Shaping a small helical binder against thioredoxin

The chemical problem at this site was how to hold a surface made largely of loops. It offered a tryptophan ring, a proline and a methionine for nonpolar contact, interspersed with polar backbone and bordered by charged side chains. Covering such a surface means displacing water, and any polar group that loses its water needs a new partner.

The target was thioredoxin, a small redox protein, here from an opisthokont: MPKFLKNKDEFDTALSDAKAAKKWVVIDFTASWCGPCKMIAPKFEEMEKQFTNVAFYKIDVDDNDEVAEAQGISAMPTFKFFYDGVEEKSKTMKGANEAKLRSTLEEISK

The starting binder had 79 residues: DEEEAEKAVDKAIEEIQKNINEEVFEEAMRILDTLGDSKEGRALKRKLRLAIRSAGYEKYGEQFDGLDDEEMKELLENQ

Predicted complex (target, then binder):
């Protein structure tokens, strides 16, 4: 199950750890009141088990509002991708599109 | 009070998640105007604004992305 990052320190640590391991990071920005977020969450968990070379995390935008605001989260769910400590903005995905999320994960895993 | 404000926000979010339209949007905007600038009030405002934008994006896609309050109102009025 992907770890919820509770604050900025955990967010920074997650990126630093993945950078040291030369792994991509995907972060699911979610909220408990968000229906589409709940529907894709089991698929996100399944993808973590499939794409073991990618670090998977979650952020609840109500619990970690500092990072959610700094990351410019404007709709949920939003999936952001990071490599080498840097956001790859061209891969940011808004909405609960399982096929597109899986396609992006396949791309970065190759 | 805080409990009453939280209930109003949660109810508005339920309506927004069912179907965002002009009527639901205007009610949400009214509720936003009643929320204060305390820590709790700001948190409720952020929660409600995110719910509005998320529902708008789900229904309209990129047309809804990045709009300010007046632009969202105009889009919903023209539907």
């Amino acid at each position: 199950m992907p770890k919820f990052l509770k604050n900025k320190d955990e967010f920074d640590t997650a990126l630093s750890d993945a950078k040291a391991a030369k792994k991509w990071v995907v972060i699911d920005f979610t909220a408990s009141w968000c229906g589409p977020c709940k529907m894709i969450a089991p698929k996100f968990e399944e993808m973590e088990k499939q794409f073991t070379n990618v670090a998977f995390y979650k952020i609840d935008v109500d619990d970690n509002d500092e990072v959610a605001e700094a990351q410019g989260i404007s709709a949920m769910p939003t999936f952001k991708f990071f490599y080498d400590g840097v956001e790859e903005k061209s891969k940011t995905m808004k909405g609960a599109n399982e096929a597109k999320l899986r396609s992006t994960l396949e791309e970065i895993s190759k | 009070d805080e409990e009453e404000a939280e209930k109003a926000v949660d109810k508005a979010i339920e309506e927004i998640q069912k179907n965002i339209n002009e009527e639901v949007f205007e009610e949400a905007m009214r509720i936003l105007d009643t929320l204060g600038d305390s820590k709790e009030g700001r948190a409720l405002k952020r929660k409600l604004r995110l719910a509005i934008r998320s529902a708008g994006y789900e229904k309209y896609g990129e047309q809804f992305d990045g709009l300010d309050d007046e632009e969202m109102k105009e889009l919903l009025e023209n539907q």

Every structure and outcome here was a computer model's view of the interface, and none was measured in a laboratory.

At the start, the binder's third helix supplied most of the contacts. Its K47, L50 and A51, along with I13 from the first helix, gathered around target W33, while S54 hydrogen-bonded to the backbone of target M76. Each variant was compared with the parent sequence, meaning the best design up to that point. Mutated positions always belong to the binder.

1. M to L at position 29 was predicted to have essentially no effect on binding to thioredoxin. This position lay in the second helix, and neither side chain made a steady contact with the target. A swap between similar nonpolar residues there apparently mattered little. The parent sequence stayed as it was.

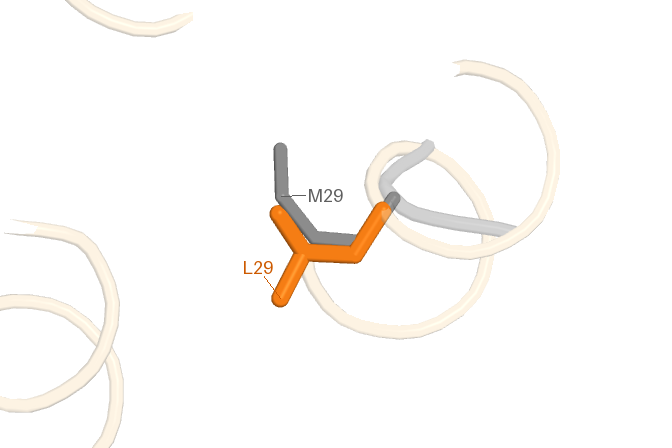
M to L at position 29, with no target residue near enough to draw; close-ups show old side chains in gray, new ones in orange and target residues in blue. Throughout, dashed lines are the polar contacts of just the one model drawn; some don't hold up in repeat predictions, and the text doesn't count them.

2. For S to Y at position 54 with Y to F at position 57, the computed call was far worse. In the parent, S54 lay against target A75 and bonded to the M76 backbone, while Y57 touched target A75 and K94. The variant could not be placed with confidence and was dropped. A tyrosine ring may not have fitted where serine approached the backbone so closely, although the paired change left the cause open.

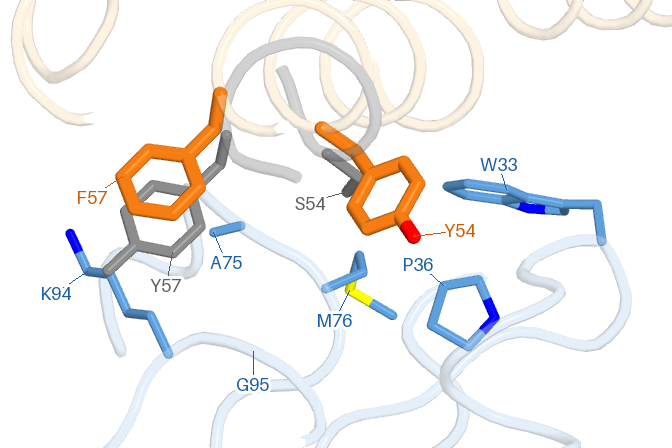
S to Y at position 54 and Y to F at position 57, with target W33, P36, A75, M76, K94 and G95.

3. Basically, L to D at position 50 with D to M at position 65 pushed predicted binding far downward. L50 had nestled among target W33, V61, S74 and M76, and the binder's D65, in a loop, had formed a salt bridge with target K94. No reliable arrangement emerged for the variant. Putting a carboxylate on a greasy patch and removing a charge pair could each have been costly. Neither mutation was kept.

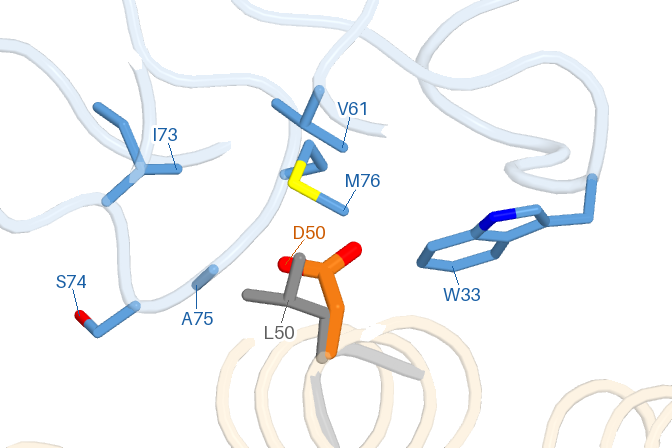
L to D at position 50, laid onto the earlier design's pose, with target W33, V61, I73, S74, A75 and M76.

4. L to K at position 50, on its own, was unfavorable in the prediction. The binder shifted to a different pose, where lysine touched target W33 but had lost leucine's contacts with V61, S74 and M76. Its carbon chain could still lie along a ring, but its charged tip probably suited this nonpolar patch poorly. Leucine stayed.

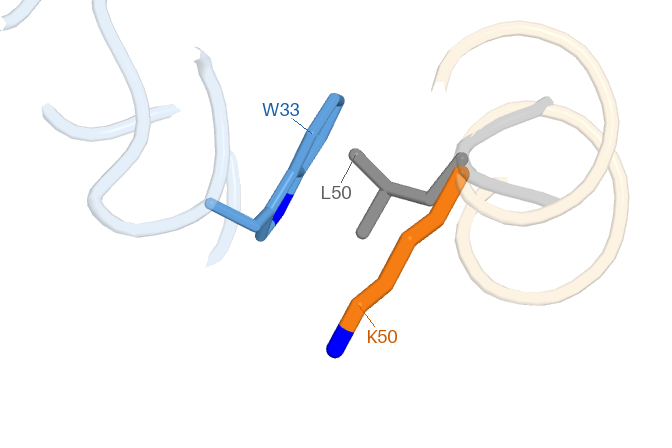
L to K at position 50 beside target W33, with the old binder laid onto the new pose.

5. On Q to M at position 17, the model's call was far better. From the first helix, glutamine had only grazed target W33, C34, G35 and P36, whereas methionine settled against W33 and C34. A flexible, nonpolar side chain plausibly matched the ring and sulfur there better than an amide did. Elsewhere, binder K47 gained contact with target D62, S54 packed against M76, and Y57 traded A75 for G95. This variant became the parent sequence.

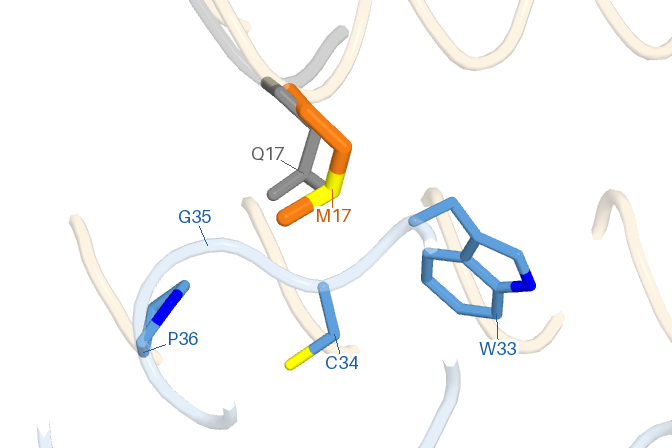
Q to M at position 17, with target W33, C34, G35 and P36.

6. R to N at position 53 with E to D at position 58 moved expected binding upward. Arginine had simply rested on target S74, but asparagine hydrogen-bonded to that residue's backbone and touched A75. The shorter acid at 58 kept its contact with target P36, while binder K47 lost D62. A short amide seemed well suited to exposed loop backbone, though the gain belonged to the pair. Both mutations were carried forward.

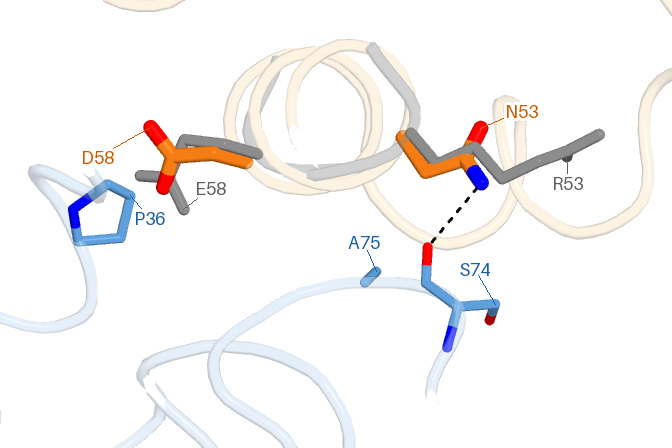
R to N at position 53 and E to D at position 58, with target P36, S74 and A75.

7. L to I at position 50 with S to Y at position 54 was predicted to be strongly unfavorable. By now L50 also reached target I73, and S54 both bonded to and packed against target M76. The model found no convincing way to dock the variant, so it was discarded. Tyrosine at 54 had again accompanied a collapse, which suggested crowding, but it had not been tested alone.

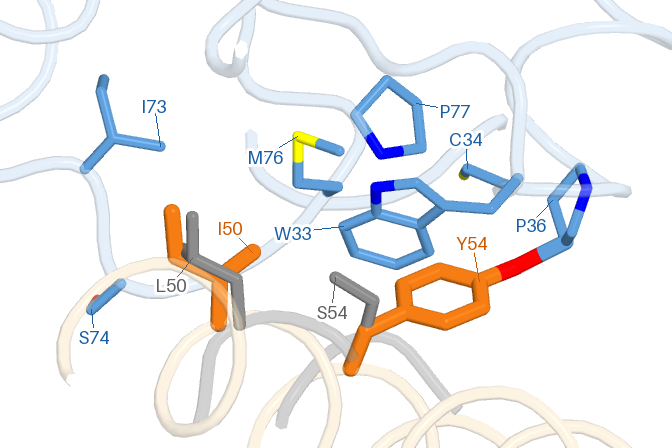
L to I at position 50 and S to Y at position 54, with target W33, C34, P36, I73, S74, M76 and P77.

8. For R to Y at position 46 with D to Y at position 65, the predicted verdict was worse. In this parent, binder R46 formed a salt bridge with target E69, and binder D65 with target K94. Y46 instead lay against E69 and hydrogen-bonded to the target's I73 backbone, while Y65 touched and bonded to K94. These neutral contacts apparently did not repay the loss of charge pairing. The parent was retained.

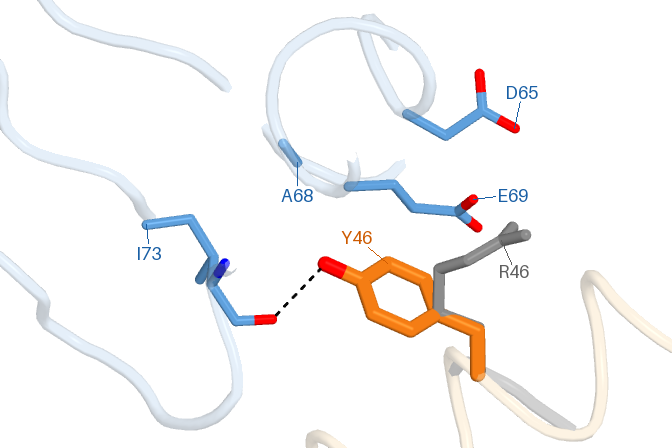
R to Y at position 46, with target D65, A68, E69 and I73.

9. M to Q at position 17 sent modelled binding downward. The restored glutamine touched target W33 and even hydrogen-bonded to the backbone of G35, but it gave up methionine's packing against C34. Nonpolar contact thus appeared more valuable here than a hydrogen bond that water could equally supply. Methionine stayed.

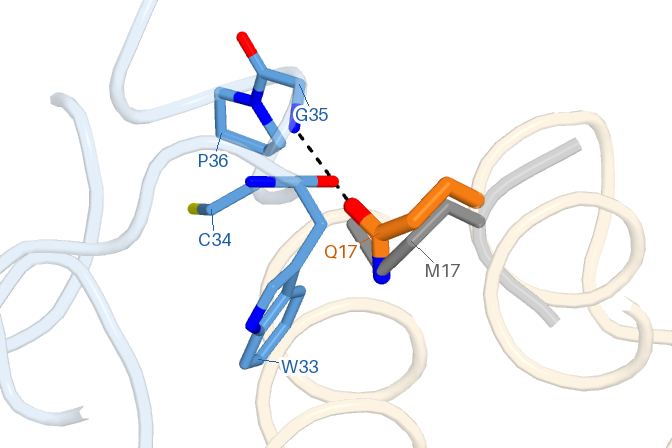
M to Q at position 17, with target W33, C34, G35 and P36.

10. I to V at position 13 with L to I at position 50 came out unfavorable in the model. Valine still touched target W33, as isoleucine had. At 50, however, the new side chain kept target W33, S74 and M76 while losing V61 and I73. Isoleucine branches closer to the backbone than leucine, so shape may have mattered even at equal size. The pair was not adopted.

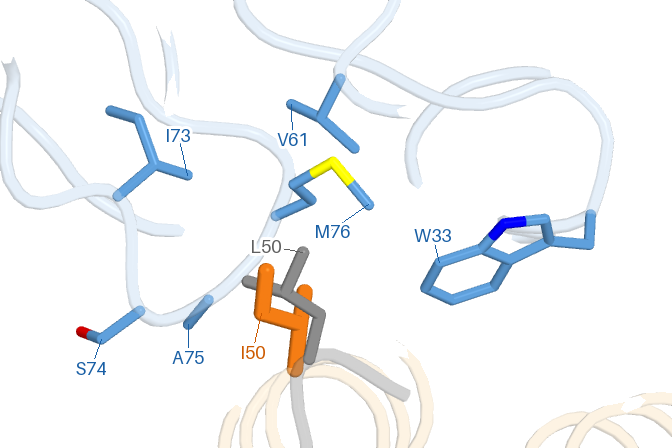
L to I at position 50, with target W33, V61, I73, S74, A75 and M76.

11. The computed call on N to L at position 53 was worse. Leucine touched target S74, but lost asparagine's backbone hydrogen bond and its contact with A75, which binder Y57 picked up. Leucine is close to asparagine in size, so the likely cost was covering polar backbone without offering it a partner. The parent kept N53.

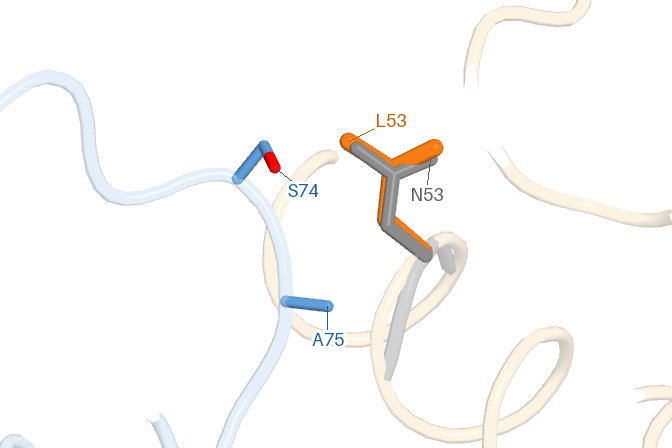
N to L at position 53, with target S74 and A75.

12. Basically, K to Y at position 47 nudged nothing into place and lowered predicted binding. Lysine had only brushed target W33 and D62, and tyrosine was likewise in faint contact with those residues and with target V61 and D65. Losing a positive charge near target acids may have hurt, but such weak contacts did not really explain the result. Lysine remained.

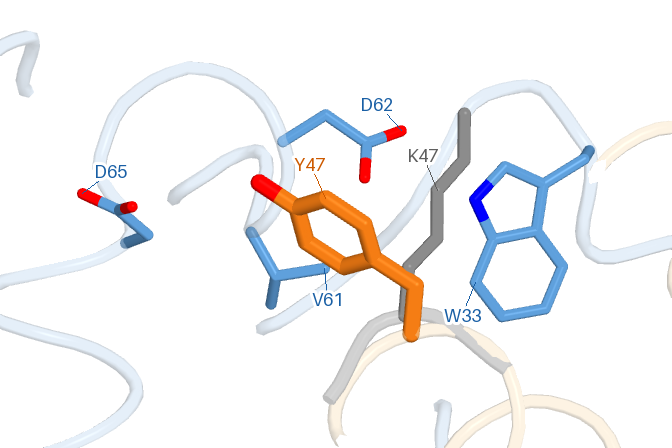
K to Y at position 47, with target W33, V61, D62 and D65.

13. L to V at position 50 with N to W at position 53 was computed to be highly unfavorable. The parent had used these positions to cover the patch between target W33 and M76 and to bond to the S74 backbone. The variant's placement was too uncertain to read. Valine may have underfilled the patch while tryptophan crowded the loop, and both were rejected.

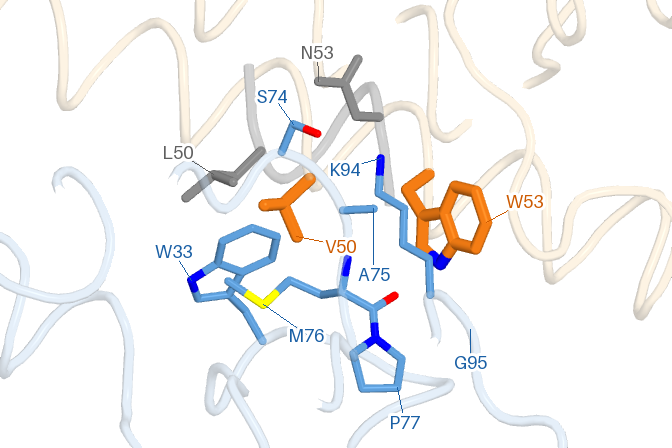
L to V at position 50 and N to W at position 53, with target W33, S74, A75, M76, P77, K94 and G95.

14. For N to R at position 53 with Y to F at position 57, the prediction was no real difference. Arginine touched target S74 without the backbone bond or the A75 contact, and phenylalanine lay on target K94 and G95 as tyrosine had. Neither the asparagine bond nor the tyrosine hydroxyl looked indispensable, although opposing effects could have cancelled. Arginine, unlike leucine, may have been tolerated because it is flexible and polar. The parent was unchanged.

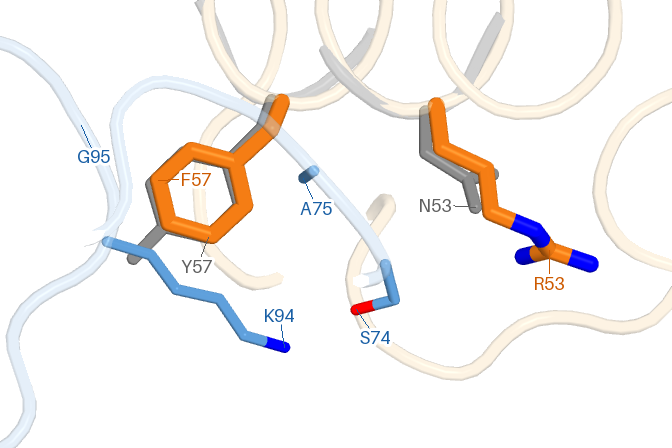
N to R at position 53 and Y to F at position 57, with target S74, A75, K94 and G95.

15. R to K at position 46 with A to E at position 51 drove expected binding sharply downward. R46 had paired with target E69, and A51 had sat against target W33. No trustworthy complex was obtained. Since lysine preserved the charge at 46, the likelier trouble was a larger, charged residue beside the tryptophan ring, though this was not isolated. The variant was set aside.

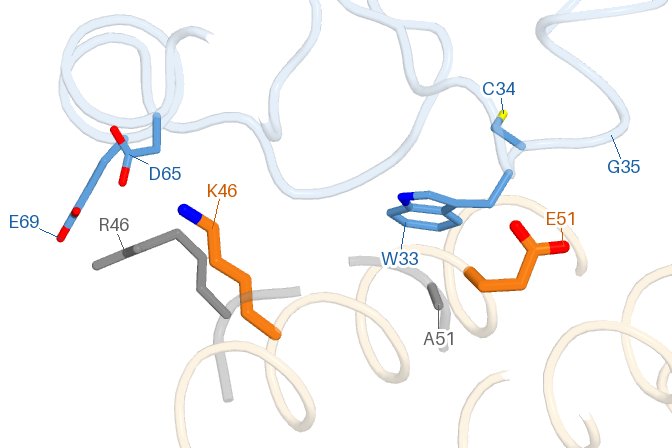
R to K at position 46 and A to E at position 51, with target W33, C34, G35, D65 and E69.

16. I to V at position 13 with Y to L at position 57 was favorable in the prediction. V13 still met target W33, and L57 still met K94 and G95, so the contacts did not account for the gain. Leucine may have fitted more neatly against the lysine's carbon chain and the glycine. Valine at 13 had also appeared in a weaker variant, but neither mutation was tried alone. Both entered the parent sequence.

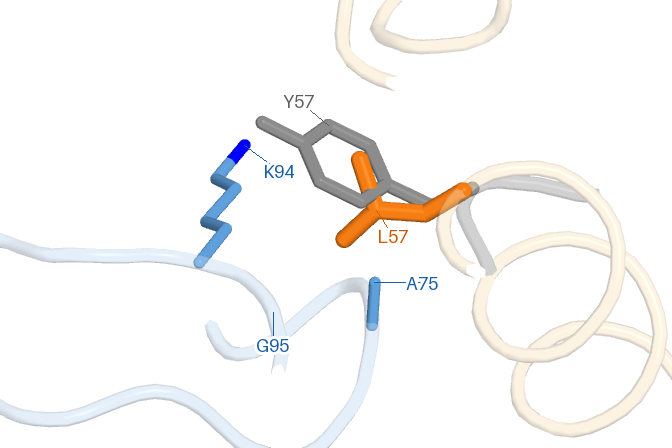
Y to L at position 57, with target A75, K94 and G95.

17. On K to R at position 47 with A to M at position 51, the modelled call was far worse. K47 had packed against target W33 in this parent, whereas arginine made no steady contact. M51 touched W33, but binder V13 lost that ring, and binder M17 lost target C34 and P36. The extra bulk at 51 may have wedged the first helix away from the target. Neither change was kept.

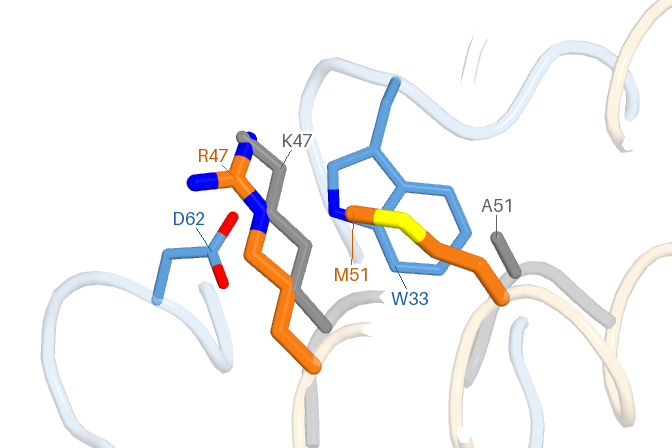
K to R at position 47 and A to M at position 51, with target W33 and D62.

18. L to R at position 57 with D to I at position 58 pushed predicted binding downward. R57 touched target K94 and hydrogen-bonded to its backbone but lost G95, while I58 stayed on target P36. Elsewhere, binder M17 lost C34 and P36, and N53 lost A75. A positive charge beside the target's lysine may have been unwelcome, and the new bond apparently did not offset the lost packing. The parent stood.

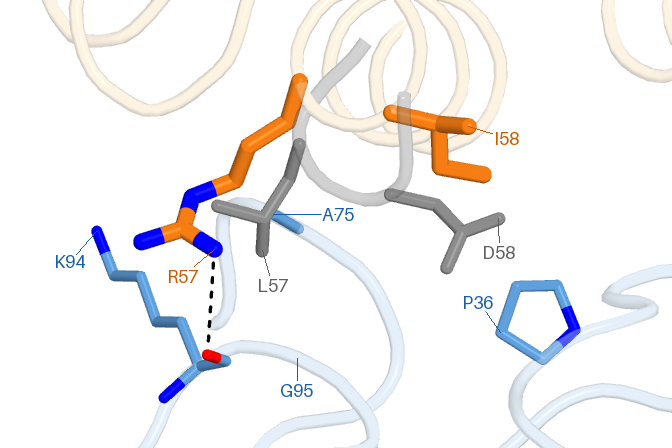
L to R at position 57 and D to I at position 58, with target P36, A75, K94 and G95.

The best design overall was variant 16, which carried V13, M17, N53, L57 and D58. Its interface was modelled with confidence, and it was predicted to bind far better than the starting design.

Its sequence was: DEEEAEKAVDKAVEEIMKNINEEVFEEAMRILDTLGDSKEGRALKRKLRLAINSAGLDKYGEQFDGLDDEEMKELLENQ

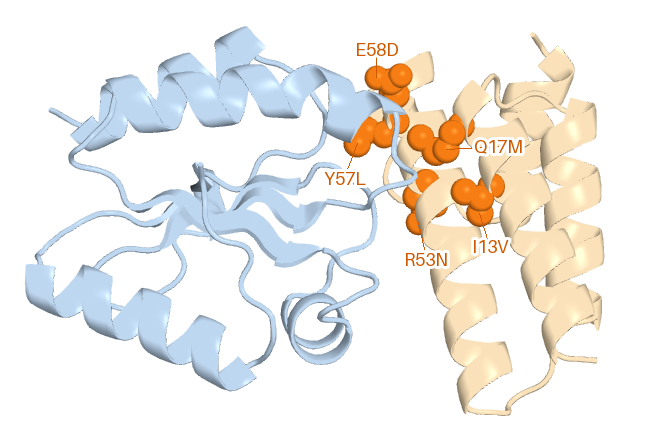
The final complex, with the target in pale blue, the binder in pale orange and the side chains that differ from the start as orange spheres.

So what did this target want? The predictions favored a close, largely nonpolar fit around target W33, made by binder V13, M17, K47, L50 and A51. The clearest evidence was for methionine at 17, reaching target C34 and P36, and leucine at 50, spanning to target I73, S74 and M76. Along the target's S74 to M76 loop, they favored small polar residues that could bond to backbone, S54 and N53, although arginine seemed tolerable at 53. At the edge, they favored an uncharged side chain such as leucine at 57 against target K94 and G95, with binder D58 beside P36 and binder D65 paired with K94. Keeping R46 and K47 also fared better than the replacements tried.

They disfavored charge at 50, leucine at 53 and tyrosine at 47. On the less certain evidence of paired mutations, they also argued against isoleucine or valine at 50, larger side chains at 51 and 54, and giving up packing or salt bridges for an extra hydrogen bond.